Researcher: How does a helical minibinder fit a surface where arginines lie among aromatic rings and exposed backbone? This site is on a WYL domain-containing protein from Bacillota.

The target sequence, possibly a single domain, is MISVYYNQKYGFLIVPNAIERFMGCYISIEPTIEIMAEETIDKIGCAIRKGIKIAESSPKVDESQLNNFWKQTKYKSFPTFSKNYQRIDLKQNGDELEIRRWERNNRGGYSRKTEEKDYINFIEMSDYELGLFIKKMFEPCEIRIDETERFETLEGKIISYSIPNEHYKNIGDGHTDSYMTYRNEDYDKLYISFLIGDGTDCTDEVSIKNHYKKIYKQMSNIKFESKCNKKYVHFLTENGEVLLSFIDNGYVEFFMCIPYNIERKVQKESIEQYLKMLFSIKIEDK

The 90-residue starting binder is MRRRRRSAKRIERLIEELAERIEGGLMDLDELKEELMEMVNEARADGLLEPLLVAVKKLYDKFKEEDDEQSKKIAKFLKKLIEYVERLMK

Predicted starting complex, target first:
């Protein structure tokens, strides 16, 4: 059996699995086969066949042979990795591959989809045909724009919100149990974040400066603004313009950083995107 | 320290959700085994085996008291998983 992980920007990770001798369950083993996003489709199919051959020829293994493959990526935790990669498993049964689908879990990791089984006869396929088929399985599930996102906090509250558009992605170290960051894919230093705060609801310039003095070296032009009963603070830092809102008495700190080297039109659009997302945020008890 | 506590609570919540899904008939035993093994491997890589072990032991205690055949199979697996996790922690 192999696990196939996909990200539109970084490409494929093909991870063979073997039966662990004590538990009798599959675990990920080496090697991880990486196919970059820009590689040719036939190389995807070739890598899938190679991964299947490695998995099918593997003896039973023990826990010392576990491959923590996600640590080779820019994502240093599995929850953050799994938020950014889609997954399927492929199990060989004679000349066929059984396709097993996994959903990304809201708390990180994956959950099996209880669905009818799909099968393909991969022996009769070319490397190009196989690669194209597998890539198509991911592409329809790749875009998650205009959907309400949900984040459950450790205190049992549900934060729900709408991401402004398809250009904001949770990549890199953009998620833990206490924060989420969405980076604009067109402007690397443009991002929207929220974090679970300490319950401090800053209402004046002095409190803002004191609260963030260890985060920003410079804070200037602090303006307290209000639109449609939603409050936000706008200020300048060494890193860019910051928009900041305290939600639910400082339970959530919601903010955007806008880099200074951005076009004025994009800067105005980014402020509109911040406000759109701010108006969508709801915090509820589970 | 705050991050580690939140990660431990995430593990507890994930295992509680697994219990709800298996009891609700939304997953079978093989699916439960797969997801639990994934959680063990993740927790090992992140240094969170102790909170995982606590949560699995609670789940084991829940199912070991049930008399039906599925619960007996689940308890047998969980007992074996506990031994596996304890070995990993040595």
């Amino acid at each position: 059996m192999i696990s196939v992980y996909y990200n539109q920007k970084y490409g494929f990770l093909i991870v063979p699995n073997a039966i662990e001798r004590f538990m009798g369950c599959y675990i990920s083993i080496e090697p991880t086969i990486e196919i970059m996003a820009e590689e040719t489709i036939d190389k995807i199919g070739c890598a899938i066949r190679k991964g299947i051959k490695i998995a099918e020829s593997s003896p039973k293994v023990d826990e010392s042979q576990l491959n923590n493959f996600w640590k080779q990526t820019k994502y240093k935790s599995f929850p953050t990795f799994s938020k950014n990669y889609q997954r399927i498993d492929l199990k060989q049964n004679g000349d066929e591959l059984e396709i097993r689908r996994w959903e990304r879990n809201n708390r990180g990791g994956y959950s099996r989809k209880t669905e009818e089984k799909d099968y393909i006869n991969f022996i009769e396929m070319s490397d190009y045909e196989l690669g194209l088929f597998i890539k198509k399985m991911f592409e329809p599930c790749e875009i998650r724009i205009d959907e309400t996102e949900r984040f459950e906090t450790l205190e049992g509250k549900i934060i729900s919100y709408s991401i402004p558009n398809e250009h904001y992605k949770n990549i890199g170290d953009g998620h833990t149990d206490s924060y989420m960051t969405y980076r604009n894919e067109d402007y690397d230093k443009l991002y929207i974040s929220f974090l679970i705060g300490d319950g401090t609801d800053c209402t004046d310039e002095v409190s803002i400066k004191n609260h963030y003095k260890k985060i920003y070296k410079q804070m200037s032009n602090i303006k307290f603004e209000s639109k449609c009963n939603k409050k936000y603070v706008h200020f300048l830092t060494e890193n860019g313009e910051v928009l900041l809102s305290f939600i639910d008495n400082g339970y959530v700190e919601f903010f955007m950083c806008i880099p200074y080297n951005i076009e004025r039109k994009v800067q105005k659009e980014s402020i509109e995107q911040y406000l759109k997302m701010l108006f969508s945020i709801k915090i509820e008890d589970k | 320290m705050r991050r580690r506590r939140r990660s431990a609570k995430r593990i507890e919540r994930l295992i509680e959700e697994l219990a709800e899904r298996i009891e609700g008939g939304l997953m079978d035993l093989d699916e439960l085994k797969e997801e639990l093994m994934e959680m063990v491997n993740e927790a090992r890589a992140d240094g969170l085996l102790e909170p995982l072990l606590v949560a699995v032991k609670k789940l084991y205690d829940k199912f070991k008291e049930e008399d039906d055949e599925q619960s007996k199979k689940i308890a047998k697996f969980l007992k074996k998983l506990i031994e596996y996790v304890e070995r990993l922690m040595k």

Modeller: The binder meets that surface with helices 1, 2 and 4. All structures and effects on binding here are computed, judged from a prediction of the interface rather than measured. Each mutant is compared with the baseline, the best design so far.

Researcher: What does E34D do in helix 2?

Modeller: The ranking hardly moves. The binder's Glu34 forms salt bridges with target Arg100 and Arg112. The shorter aspartate keeps the Arg112 bridge, loses the other and rests against target Trp102. The baseline stays.

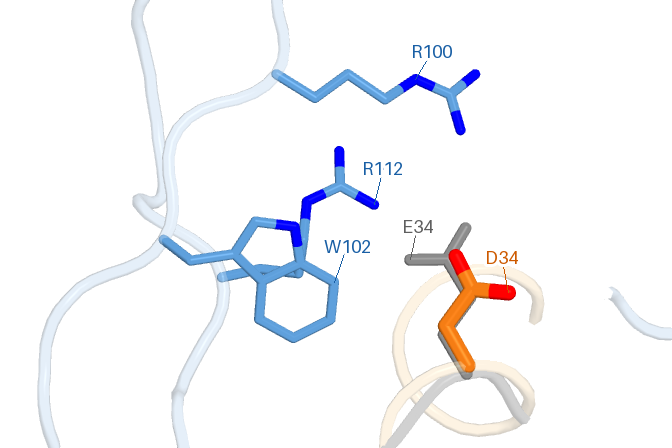
E34D, with the old side chain gray, the new one orange, and target Arg100, Trp102 and Arg112 blue. In every panel, a dashed line is a polar contact in that particular model; the text counts only contacts that most of the models share.

Researcher: And R3Q, at the start of helix 1?

Modeller: Predicted binding is about the same, so it is not kept. The arginine only grazes target Asp177 and the glutamine finds no lasting partner, which suggests little is at stake here.

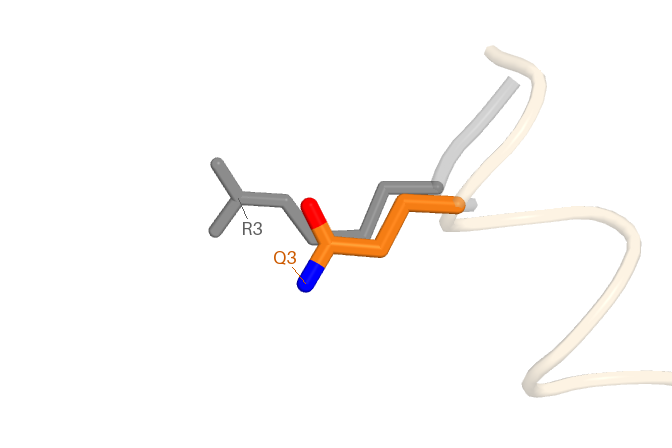
R3Q, with no target residue near enough to draw.

Researcher: How does K33S fare in helix 2?

Modeller: It ranks about level and is set aside. Serine gives up the lysine's faint contact with target Cys25, and binder Phe77 also leaves that cysteine, apparently at little cost.

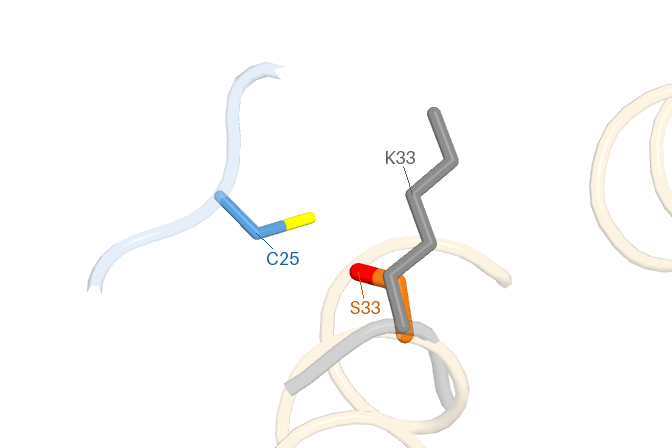
K33S beside target Cys25.

Researcher: K9E reverses a charge in helix 1. What follows?

Modeller: The modelled interaction is essentially unchanged, and the lysine stays. It merely brushes target Leu154, while glutamate has no consistent contact, so this charge seems peripheral.

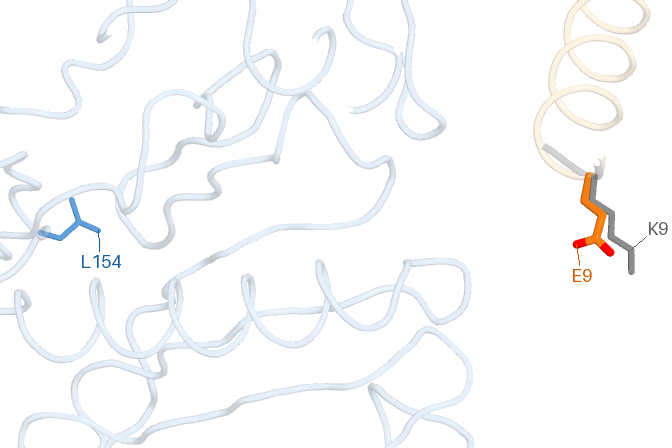
K9E near target Leu154.

Researcher: What about E31D in helix 2?

Modeller: This mutant ranks higher and becomes the baseline. The glutamate simply lies against target Arg112, whereas aspartate forms salt bridges with target Arg100 and Arg112 and touches Thr114. The shorter side chain probably places its carboxylate better for those arginines. That seems to outweigh losses elsewhere: binder Glu34 loses its Arg112 bridge and nears the like-charged target Asp89, and binder Arg44 and Arg87 lose their polar links to target Glu63.

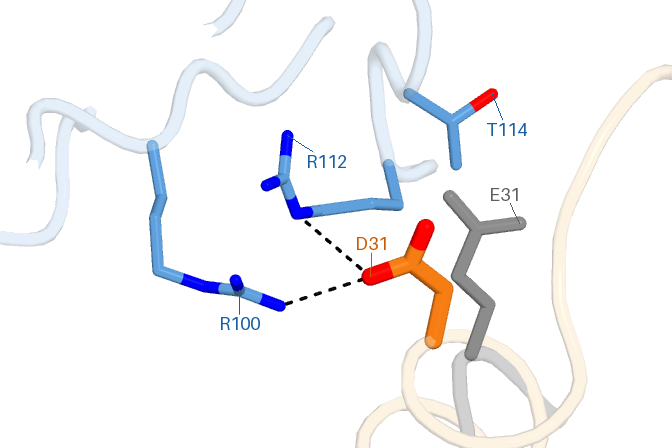
E31D with target Arg100, Arg112 and Thr114.

Researcher: Further along that helix, what does R44I do?

Modeller: The modelled interaction gets stronger, and the replacement is carried forward. In the baseline the arginine scarcely reaches target Glu63. Isoleucine instead settles against target Leu66, a plausible match of nonpolar side chains. Elsewhere, binder Asp31 gains a hydrogen bond to target Thr114, binder Glu34 regains its Arg112 bridge, and binder Asn41 meets target Ile27.

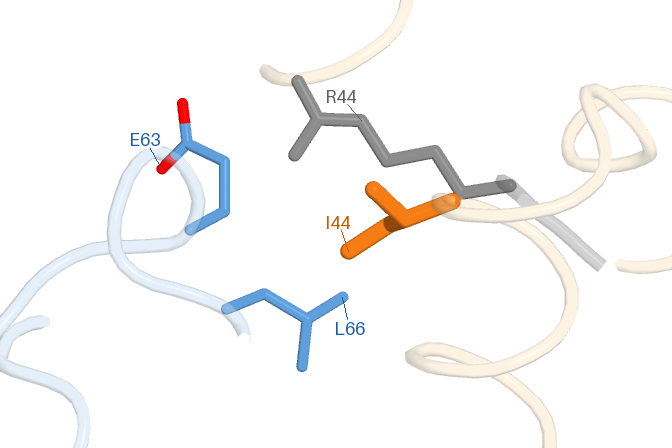
R44I with target Glu63 and Leu66.

Researcher: How does E34D behave on this baseline?

Modeller: Again it ranks about the same, and glutamate is retained. Both side chains contact target Trp102. Aspartate keeps the bridge to target Arg100 and drops the one to Arg112, but also escapes the nearby negative charge of target Asp89. Those effects may cancel.

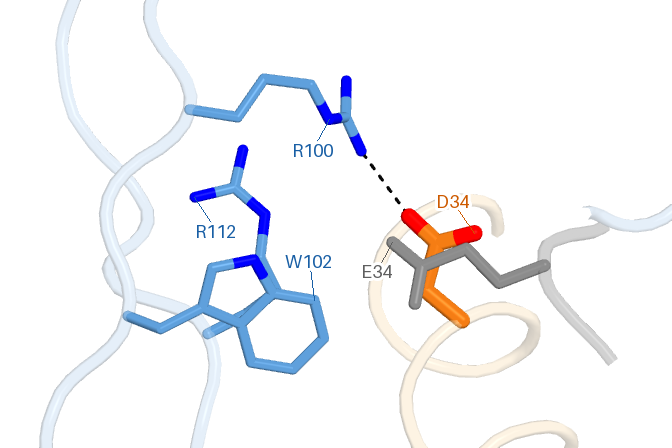
E34D with target Arg100, Trp102 and Arg112.

Researcher: What happens with R10E in helix 1?

Modeller: It is predicted to bind far worse and is discarded. Binder Arg10 lies against target Pro79 and Arg107 and hydrogen-bonds to the backbone of Arg107 and Gly108. Glutamate holds none of these contacts, probably because it is shorter and cannot donate hydrogen bonds to backbone carbonyls. Binder Arg6 takes over the Pro79 contact and the backbone bonds, yet does not rescue the mutant.

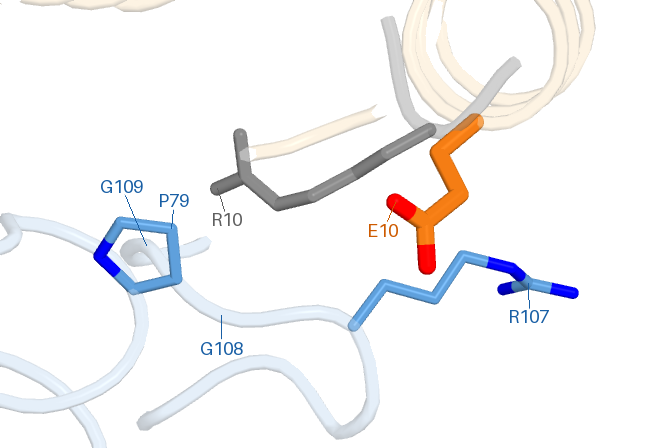
R10E with target Pro79, Arg107, Gly108 and Gly109.

Researcher: And E42I in helix 2?

Modeller: The computed effect is neutral, so the baseline stands. Either side chain rests on target Phe78, and a more hydrophobic partner for that ring brings no evident benefit. Elsewhere, binder Met37 gains contact with target Glu20, while binder Arg10 loses its bond to target Gly108 and binder Glu83 leaves target Phe22.

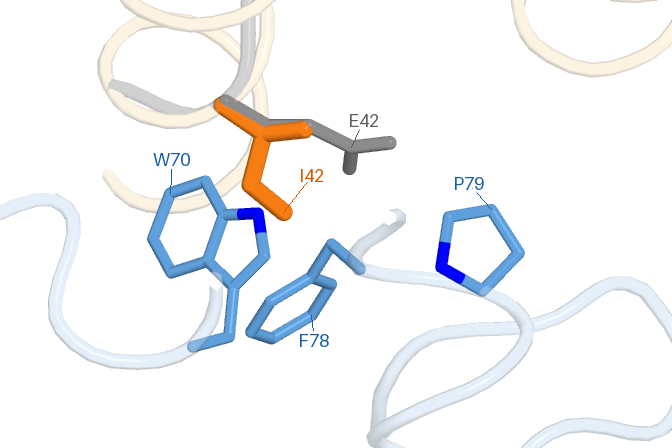
E42I with target Trp70, Phe78 and Pro79.

Researcher: What does R21E do in helix 1?

Modeller: The modelled interaction gets much weaker, so arginine stays. Binder Arg21 hydrogen-bonds to the backbone of target Arg112. With glutamate there, the binder shifts on the target, and its Glu21 and Glu35 both pair with target Arg107. Binder Arg10 meanwhile loses its packing against Arg107 and its bond to Gly108. The new salt bridges seem to come at the expense of a better arrangement.

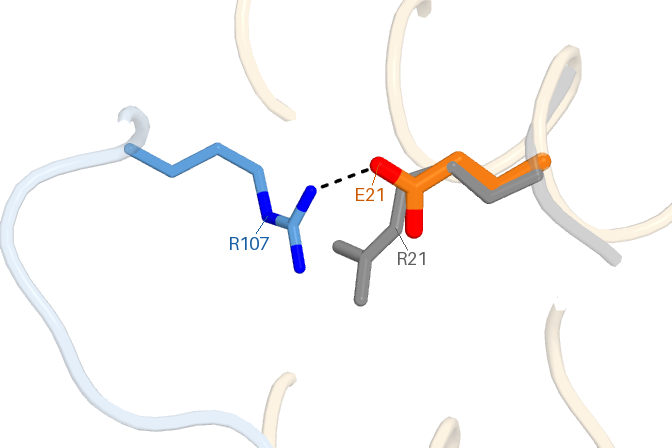
R21E near target Arg107, with the old binder laid onto the new pose.

Researcher: In helix 4, how does R87K compare?

Modeller: It ranks alongside the baseline and is not adopted. Lysine leans on target Phe22 as the binder's arginine does, so either long side chain appears adequate.

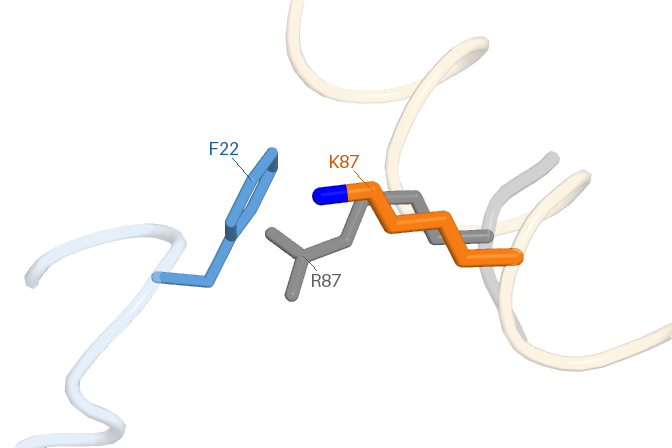
R87K in the binder beside target Phe22.

Researcher: Back in helix 1, what about R21L?

Modeller: That mutant ranks far lower and is dropped. Leucine cannot make the arginine's hydrogen bond to the target Arg112 backbone and only skims target Arg107. Binder Arg10 and Arg13 also stop packing against Arg107. Since an acidic and a nonpolar replacement both fare badly, the likely common cause is loss of arginine's long reach and hydrogen-bond donors.

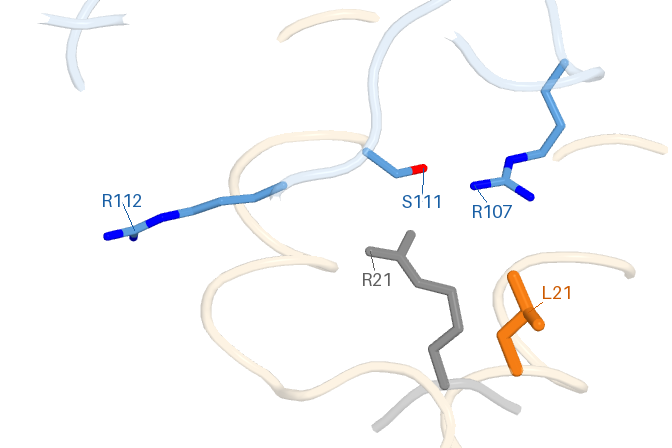
R21L with target Arg107, Ser111 and Arg112.

Researcher: What is the effect of E35M in helix 2?

Modeller: It is computed to be strongly unfavorable and is not kept. Binder Glu35 fits against target Trp102, Ser111 and Arg112 and hydrogen-bonds to the Arg112 backbone. Methionine preserves only the Trp102 and Ser111 contacts, so packing alone appears insufficient. Binder Asp31 also loses its bond to target Thr114, and binder Glu34 leaves Trp102.

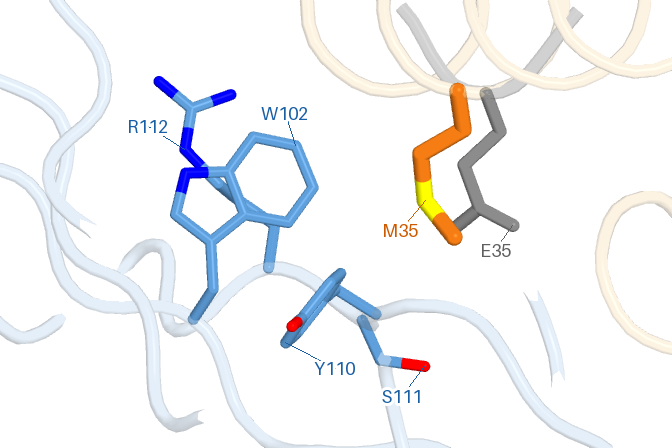
E35M with target Trp102, Tyr110, Ser111 and Arg112.

Researcher: And E35K at the same position?

Modeller: Predicted binding is again far worse, and glutamate remains. Lysine bonds to the backbone of target Tyr110 but abandons the glutamate's contacts, while binder Arg10, Arg21 and Asp31 lose hydrogen bonds to target Gly108, Arg112 and Thr114, respectively. Together with methionine, this suggests the position needs a good acceptor for the Arg112 backbone NH.

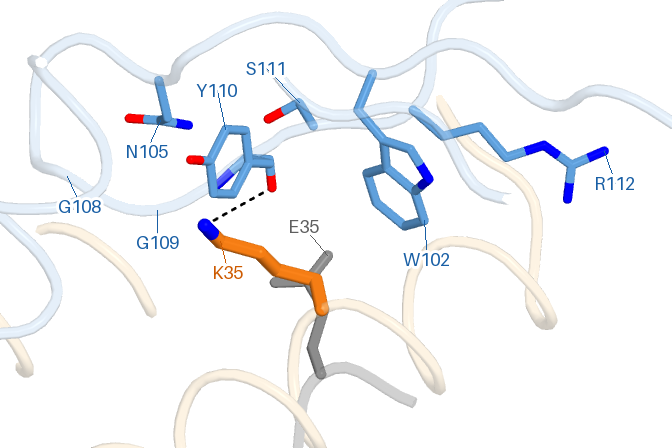
E35K among target residues including Trp102, Tyr110, Ser111 and Arg112.

Researcher: How does N41Q fare in helix 2?

Modeller: It is predicted to bind better and joins the baseline. Glutamine keeps the asparagine's contacts with target Ile27 and Leu66 and adds hydrogen bonds to the backbone and side chain of target Ser28. Its extra methylene probably brings the amide within reach. Binder Glu38 also gains packing against target Tyr110 and a bond to its backbone.

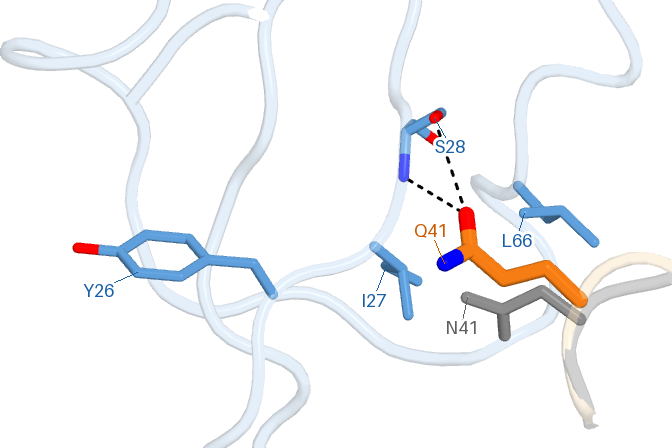
N41Q with target Tyr26, Ile27, Ser28 and Leu66.

Researcher: Which design is best overall?

Modeller: The one carrying E31D, R44I and N41Q. It ranks far higher than the start, and its interface is predicted with confidence.

Its sequence is MRRRRRSAKRIERLIEELAERIEGGLMDLDDLKEELMEMVQEAIADGLLEPLLVAVKKLYDKFKEEDDEQSKKIAKFLKKLIEYVERLMK

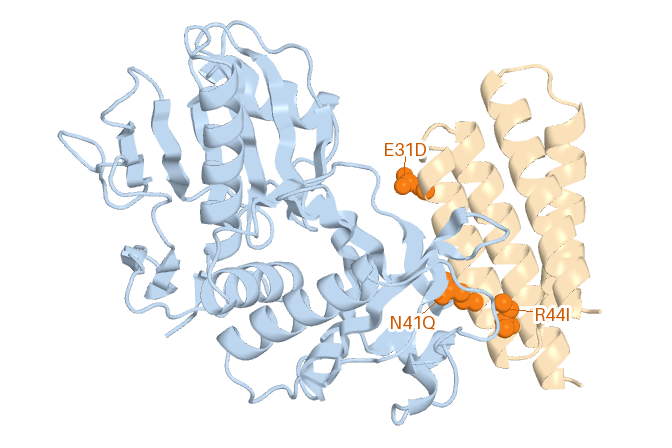
The final complex, with the target pale blue, the binder pale orange and side chains that differ from the start as orange spheres.

Researcher: What does this target want from a binder?

Modeller: The predictions favor polar side chains of suitable reach, especially those that bond to the target's backbone. In helix 1, that means binder Arg10 for the backbone of target Arg107 and Gly108, and binder Arg21 for that of target Arg112. In helix 2, they favor aspartate at 31 for target Arg100 and Arg112, glutamate at 35 for the Arg112 backbone, glutamine at 41 for target Ser28, and nonpolar isoleucine at 44 for target Leu66. Binder Met37, Phe77, Leu81 and Tyr84 cover the patch around target Phe22 and Met23, although no replacement tests them.

Binder position 34 accepts either acid, and positions 3, 9, 33, 42 and 87 tolerate the replacements tried. The predictions disfavor glutamate at 10, glutamate or leucine at 21, and methionine or lysine at 35. A nearby target arginine does not by itself call for an acid, because the binder may be holding its backbone rather than its charge.